Side-chain changes in a minibinder against an AsnC/Lrp ligand binding domain protein

The target was the transcription regulator AsnC/Lrp ligand binding domain-containing protein from Nitrososphaerota.

Target sequence: MRAYVEIDIESGRDVIASAEFIRQIEGVIEAHAVSDKCYIFAAVEASDFKSIYELMMRKIQVIRGVANTRILLCVDMEEN

Starting minibinder sequence: QPFPPPSPAEPAGVRLLLRRRKAPYLIVTPIDKDGRALIRVYDKDDDIIYEELVDKGPEEAAERVLEILRRLAAQ

In silico complex, binder last:
Amino acid sequence: MRAYVEIDIESGRDVIASAEFIRQIEGVIEAHAVSDKCYIFAAVEASDFKSIYELMMRKIQVIRGVANTRILLCVDMEEN
Amino acid sequence: QPFPPPSPAEPAGVRLLLRRRKAPYLIVTPIDKDGRALIRVYDKDDDIIYEELVDKGPEEAAERVLEILRRLAAQ
Repeated sequence: MRAYVEIDIESGRDVIASAEFIRQIEGVIEAHAVSDKCYIFAAVEASDFKSIYELMMRKIQVIRGVANTRILLCVDMEEN
Repeated sequence: QPFPPPSPAEPAGVRLLLRRRKAPYLIVTPIDKDGRALIRVYDKDDDIIYEELVDKGPEEAAERVLEILRRLAAQ
């Protein structure tokens, strides 16, 4: 399962370095800093949504300087 | 500079990408360490069409997300 994640970083933090660190976490496929904002977007992959949620809670949200996170899921409309 | 600086605006990438699929999407926001989460469903026009607070932990949040995705896919 793949999901997208928005990550809010506290102002004053190095958002590019934070994105580089997050990119190294197992299950994180991509992570990109938006340098004009305190914001990172990422793509994550795991076996199911529970695993994605736990990755978010246990590995990403605990990082010093992470203020908020959001998980984004798209419905596949081809099948219906 | 003659062009506007490459700024702002939106957190362009992910939400814009989801909107271009022209399909409903779901945002899950964990609110605390106890696994409470806010679930919001958006339609293809970015309007919120459903909202639910899950307050019993990450397993319940996952079950709710899967059920909502299943219902949206069946439309």

All structures and effects here were computed rather than measured, and each outcome reflects how a model rated the predicted interface.

The first variant changed the binder by P11W and V65Y, and predicted binding was essentially unchanged. In the starting design, P11 in the first helix lay against target Y39, and V65 in the second helix against target F49. Neither aromatic replacement found a steady partner. The binder shifted, and new contacts, including a salt bridge from its R21 to target D76, may have offset the losses. The starting design was kept.

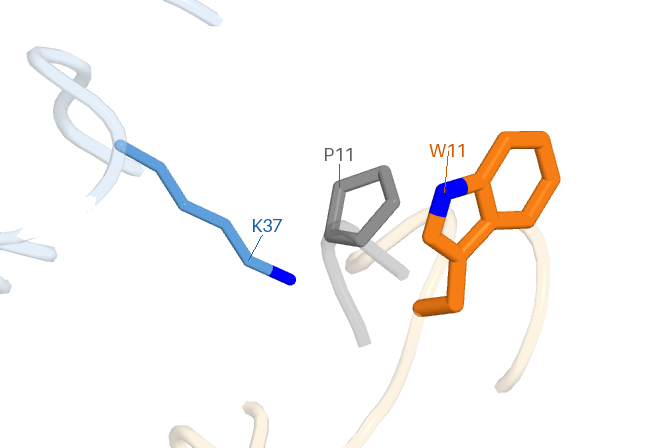
P11W near target K37, with the old binder laid onto the new pose, the old side chain in gray, the new one in orange and the target residue in blue. Only one of the repeated predictions is pictured each time, with dashes for its possible hydrogen bonds; only those that persist from model to model count as bonds in the text.

L18P with Y25F scored below the starting design. Binder L18 had rested on target Y4, L72 and C74, contacts that proline did not keep, while F25 only grazed the target, as the tyrosine had. The pose moved, and binder V14 and R21 also lost their packing. Proline lacks a backbone amide hydrogen and probably disturbed the first helix.

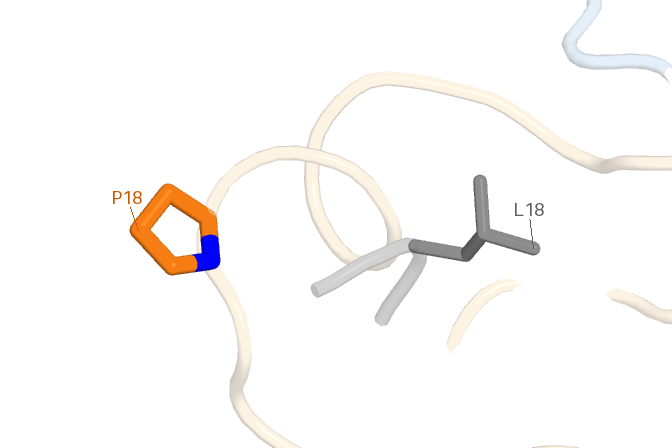
L18P, with the old binder laid onto the new pose and no target residue near enough to draw.

Y25A and E59R together reduced predicted binding. Binder Y25, in the first strand, had only brushed target L73 and C74, whereas E59 in the second helix had formed a salt bridge with target K50. Arginine could repel that lysine, but the model could not place this variant reliably, so the cause remained uncertain.

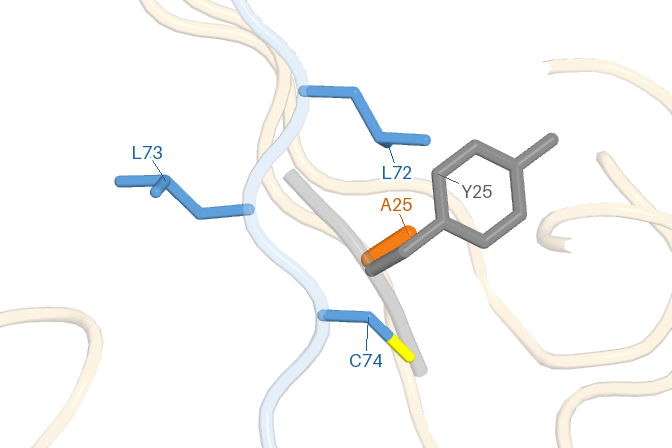
Y25A with target L72, L73 and C74.

With P11R and L18A, the binder scored level with the starting design. Neither new residue held a steady contact, and binder V14 left target F41, although binder A9 took over the packing on target Y39. The leucine's contacts therefore seemed dispensable when its replacement suited a helix.

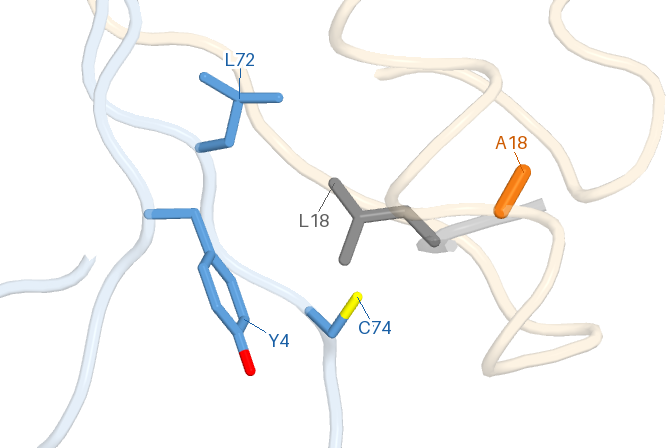
L18A with target Y4, L72 and C74.

Shortening two binder leucines, through L18V and L72A, left predicted binding about the same. V18 still reached target L72 and C74, though no longer Y4, and A72 still met target V75. The smaller nonpolar side chains apparently covered enough of this surface, but neither was carried forward.

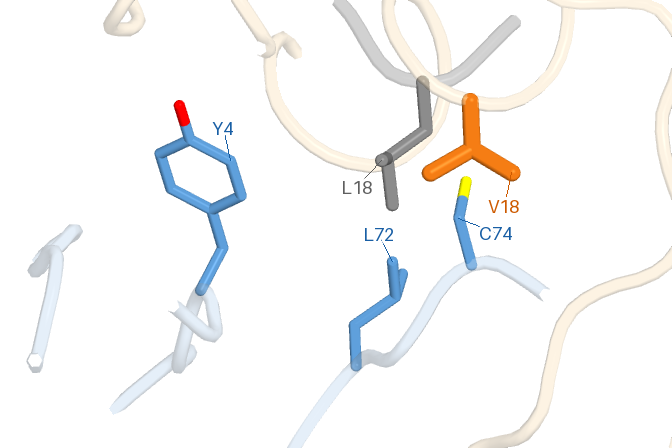
L18V with target Y4, L72 and C74.

The variant carrying T29A and A37F was predicted to bind more weakly than the starting design. Binder T29 had lain against target R70, which alanine scarcely reached. In the second strand, F37 met target Y53 just as A37 had, and binder A62 lost target K50. Either thinner strand packing or the added bulk could have been responsible.

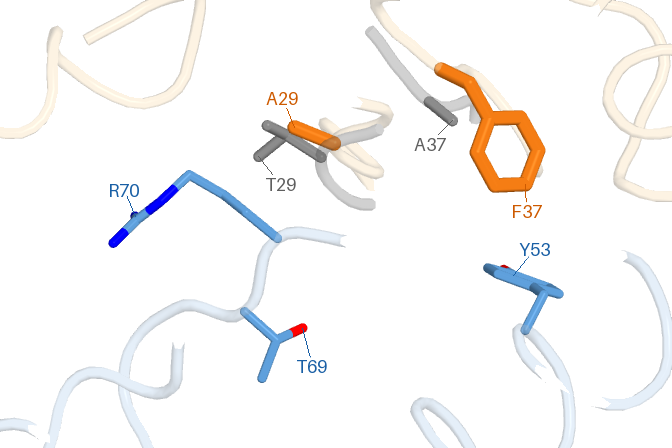
T29A and A37F with target Y53, T69 and R70.

V28W and K33I made the design less likely to bind, by the model. W28 kept the backbone hydrogen bond to target I71 and the packing on F49 and Y53, and also pressed against I71. In a binder loop, I33 settled against target M57 and R58, where lysine had hardly touched. These added contacts did not explain the decline.

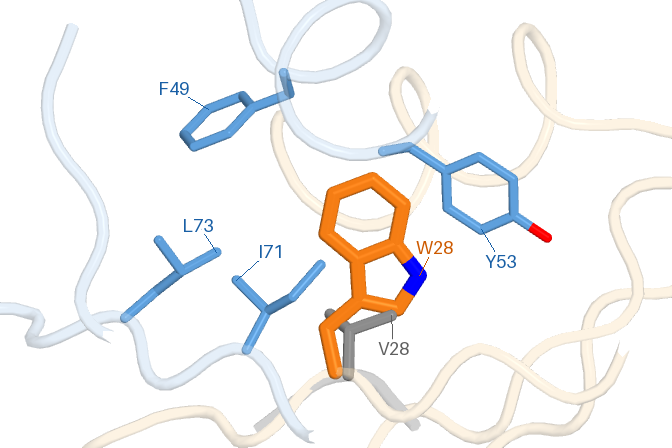
V28W with target F49, Y53, I71 and L73.

Predicted binding held steady with A9S and E59Q, so the starting design remained the best design so far. Binder position 9 had no lasting contact before or after. Q59 replaced the salt bridge to target K50 with a hydrogen bond, and binder R21 gained a salt bridge to target D76. A negative charge at position 59 did not appear essential.

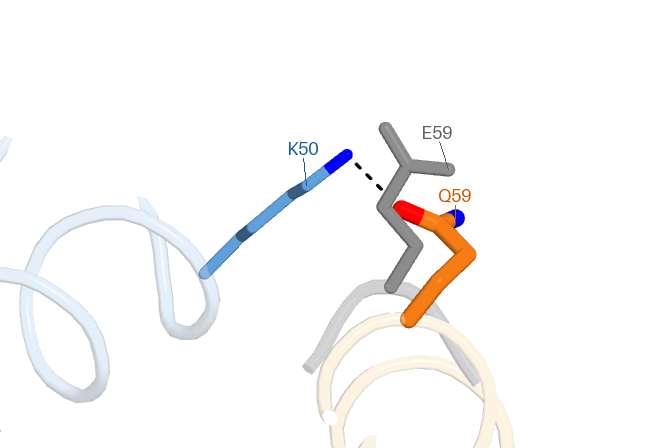
E59Q with target K50.

Next came A61V and L69R, which improved predicted binding. Both lay in the binder's second helix. V61 stayed against target Y53, offering the ring more nonpolar surface than alanine. R69 gave up leucine's packing on target L73 and hydrogen bonded to the backbone of target M77, a loop residue suited to a long, flexible donor. As the pose shifted, the backbone of binder R36 bonded to target Y53, and binder P30 left target M57. Neither change was tested alone, and both entered the best design so far.

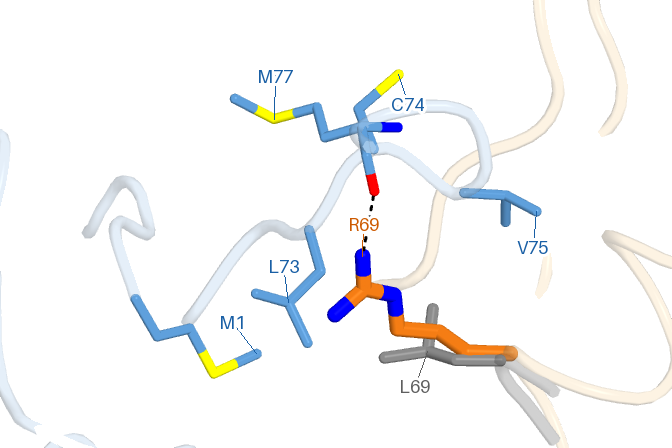
L69R with target M1, L73, C74, V75 and M77.

On that background, R21Y and I27V made no appreciable difference to predicted binding. Y21 leaned on target C74 as arginine had, and V27 kept target R70 but lost target L72. Binder R69 gained a hydrogen bond to the backbone of target C74, while binder R36 lost its bond to target Y53. The exchanges may have balanced, and the variant was set aside.

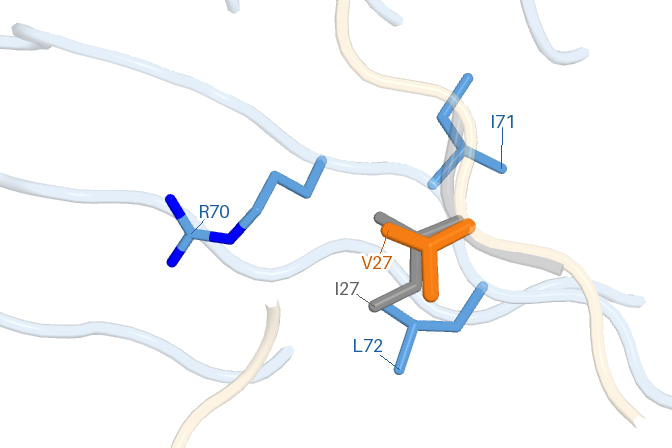
I27V with target R70, I71 and L72.

R36L with E59I scored far below the best design so far. The backbone hydrogen bonds from binder positions 35 and 36 to target Y53 disappeared, and I59 touched target K50 without a salt bridge. The R36 bond and the salt bridge had each been lost before without penalty, so the cost may have come from removing polar contacts at Y53 and K50 together.

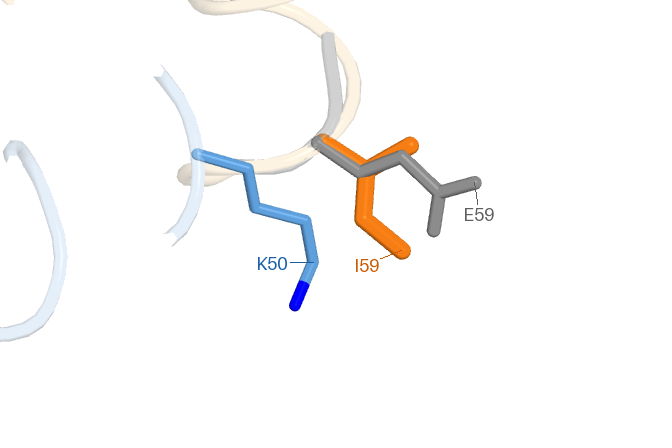
E59I with target K50.

Y25V and V28M reduced predicted binding. V25 packed against target L72, where tyrosine had only skimmed the neighbouring residues, and M28 added packing on target Y53 and I71 to that on F49. However, the pose moved, and binder P30, G35 and R36 all lost target Y53. As with tryptophan, a larger residue at position 28 may have fitted poorly, though neither was tried alone.

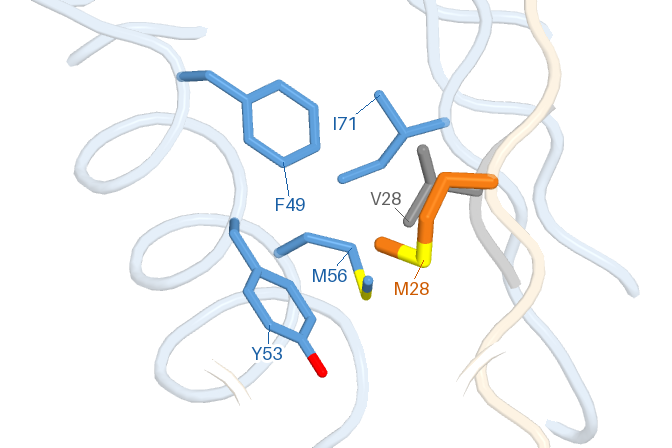
V28M with target F49, Y53, M56 and I71.

A variant combining V14F, P58L and L72Y scored about level with the best design so far and was not kept. F14 retained valine's partners, target Y4 and F41. L58 stayed on target Y53 and E54 while trading M57 for K50, and Y72 made only a glancing contact with target V75, where leucine had packed. These positions seemed to tolerate extra bulk without benefiting from it.

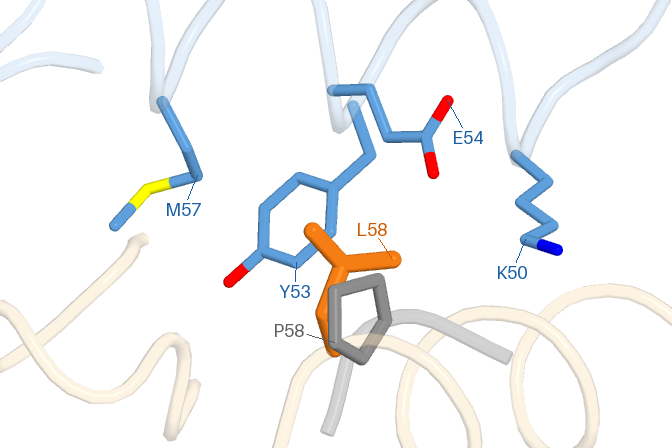
P58L with target K50, Y53, E54 and M57.

After P11K and V65L, the binder was predicted to bind more weakly. K11 lost proline's faint contact with target Y39, while L65 kept target F49 and also reached L73. The contacts offered no clear reason, particularly since the larger tyrosine had been tolerated at position 65 in an earlier variant.

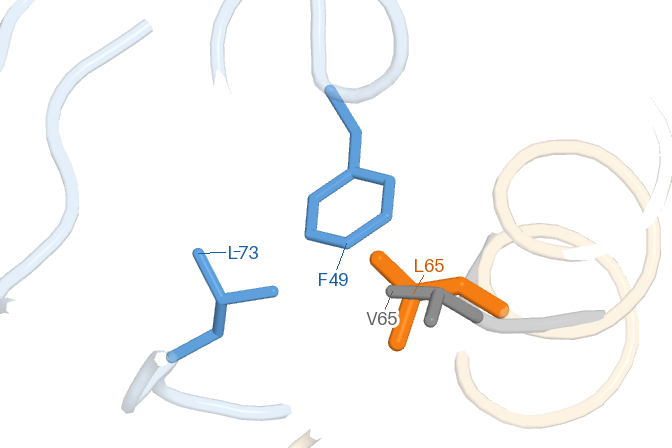
V65L with target F49 and L73.

G13A, I27V and P30I together scored above the best design so far. Position 13 still made no steady contact, but the binder's first strand slid by one residue along the target strand. V27, in place of an isoleucine that had packed on target R70 and L72, took over the backbone pairing with target L73 from binder L26. Binder Y25 likewise replaced P24 opposite target V75. I30 lay against target R70, whereas proline had faced Y53 and M56, and binder V28 left target F49.

Replacing proline with a strand-favoring residue may have allowed the new register, and alanine may have steadied the first helix. I27V had brought no gain alongside R21Y, but the individual contributions here were unresolved. All three changes were carried forward.

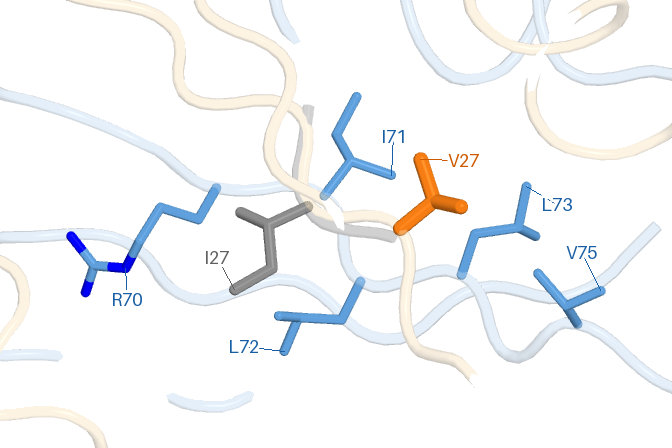
I27V with target R70, I71, L72, L73 and V75.

L26W, V27R and V61R greatly reduced predicted binding. Binder L26 had covered target L72, L73 and C74, but W26 moved along to V75, D76 and M77. R27 touched target L72 and ceded the backbone pairing with L73 to binder V28, so the strand had slipped again. R61 remained on target Y53. Bulky and charged residues probably suited this largely nonpolar surface poorly, although the changes were not separated.

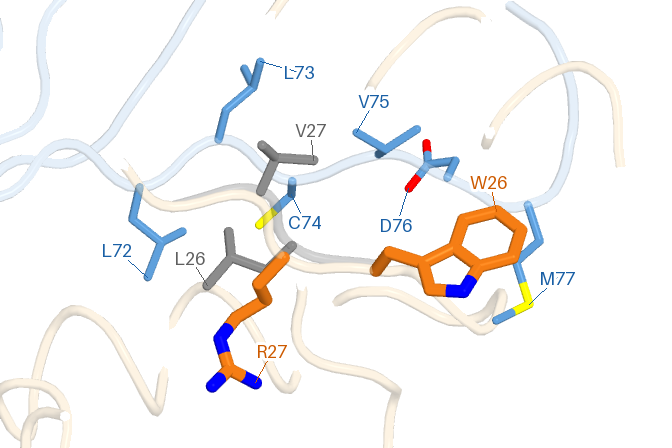
L26W and V27R with target L72 through M77, the old binder laid onto the new pose.

E59P with A62V left predicted binding essentially unchanged. P59 lost the salt bridge and packing with target K50, while V62 extended alanine's contact with K50 to target F49 and Y53. Binder T29 lost target Y53. The broader packing at position 62 may have compensated for these losses, and neither change was retained.

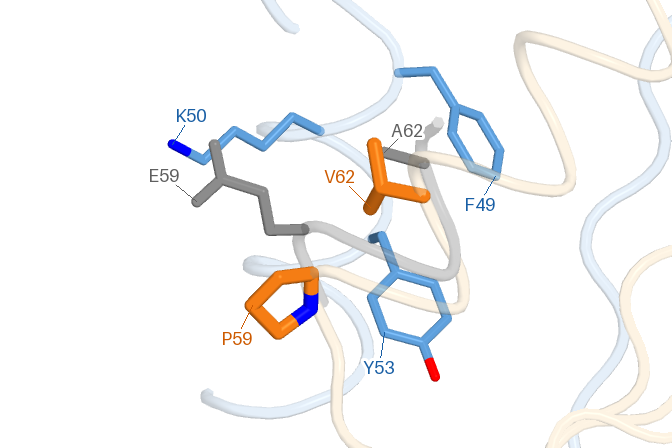
A62V and E59P with target F49, K50 and Y53.

With P58A and A62S, the design was predicted to bind more tightly than the best design so far. A58 touched target E54 as well as proline's partner Y53. S62 kept the packing on target K50 and added a hydrogen bond to its backbone. Binder T29 gained target F49 and binder A37 gained target Y53, while binder R69 lost packing on target L73. Small side chains may have let the binder and target helices sit closely, with serine adding a polar link. The pair was kept, with neither change credited alone.

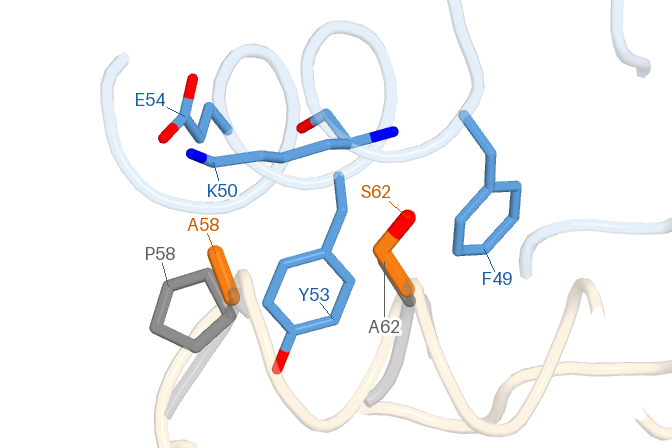
P58A and A62S with target F49, K50, Y53 and E54.

This variant was the best overall. It carried G13A, I27V, P30I, P58A, A61V, A62S and L69R, scored far above the starting design, and had a confidently predicted interface.

Final sequence: QPFPPPSPAEPAAVRLLLRRRKAPYLVVTIIDKDGRALIRVYDKDDDIIYEELVDKGAEEVSERVLEIRRRLAAQ

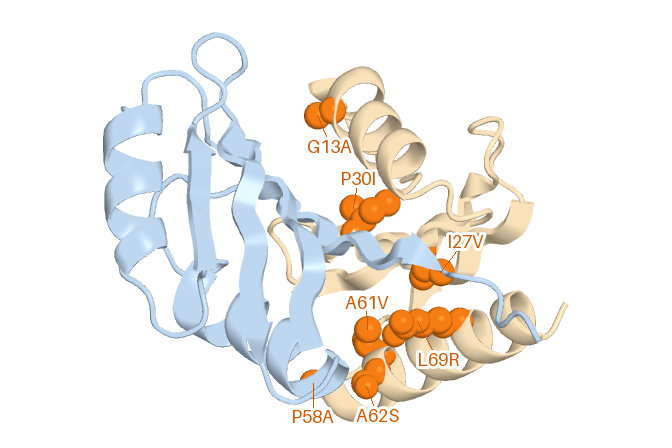
The whole final complex, with the target in pale blue, the binder in pale orange and the side chains that differ from the start as orange spheres.

Against this target, the predictions favored a binder strand paired along the target strand from T69 to V75. In the final design, binder Y25, V27, T29 and I31 made backbone hydrogen bonds with target V75, L73, I71 and T69, respectively. Between them, the aliphatic binder residues L26, V28 and I30 covered target R70 and L72 through C74. From the first helix, nonpolar V14, L17 and L18 added packing on target Y4, E6, L72 and C74.

The other main surface was the target helix bearing F49, K50 and Y53. There the predictions favored compact binder side chains: alanine at 37 and 58, valine at 61 and 65, and a serine at 62 able to bond to the target backbone. Binder E59 supplied a salt bridge to target K50 that appeared replaceable, and binder R69 and L72 finished against target V75.

The predictions disfavored variants with proline at binder position 18, with bulky or charged replacements at 26 to 28, or with polar contacts to target K50 and Y53 removed together. Every variant that replaced binder Y25 also scored lower. All these cautions came from combined changes, so none was pinned to a single residue. Extra contacts from larger side chains often brought no predicted gain, whereas each improved variant formed new hydrogen bonds to the target backbone.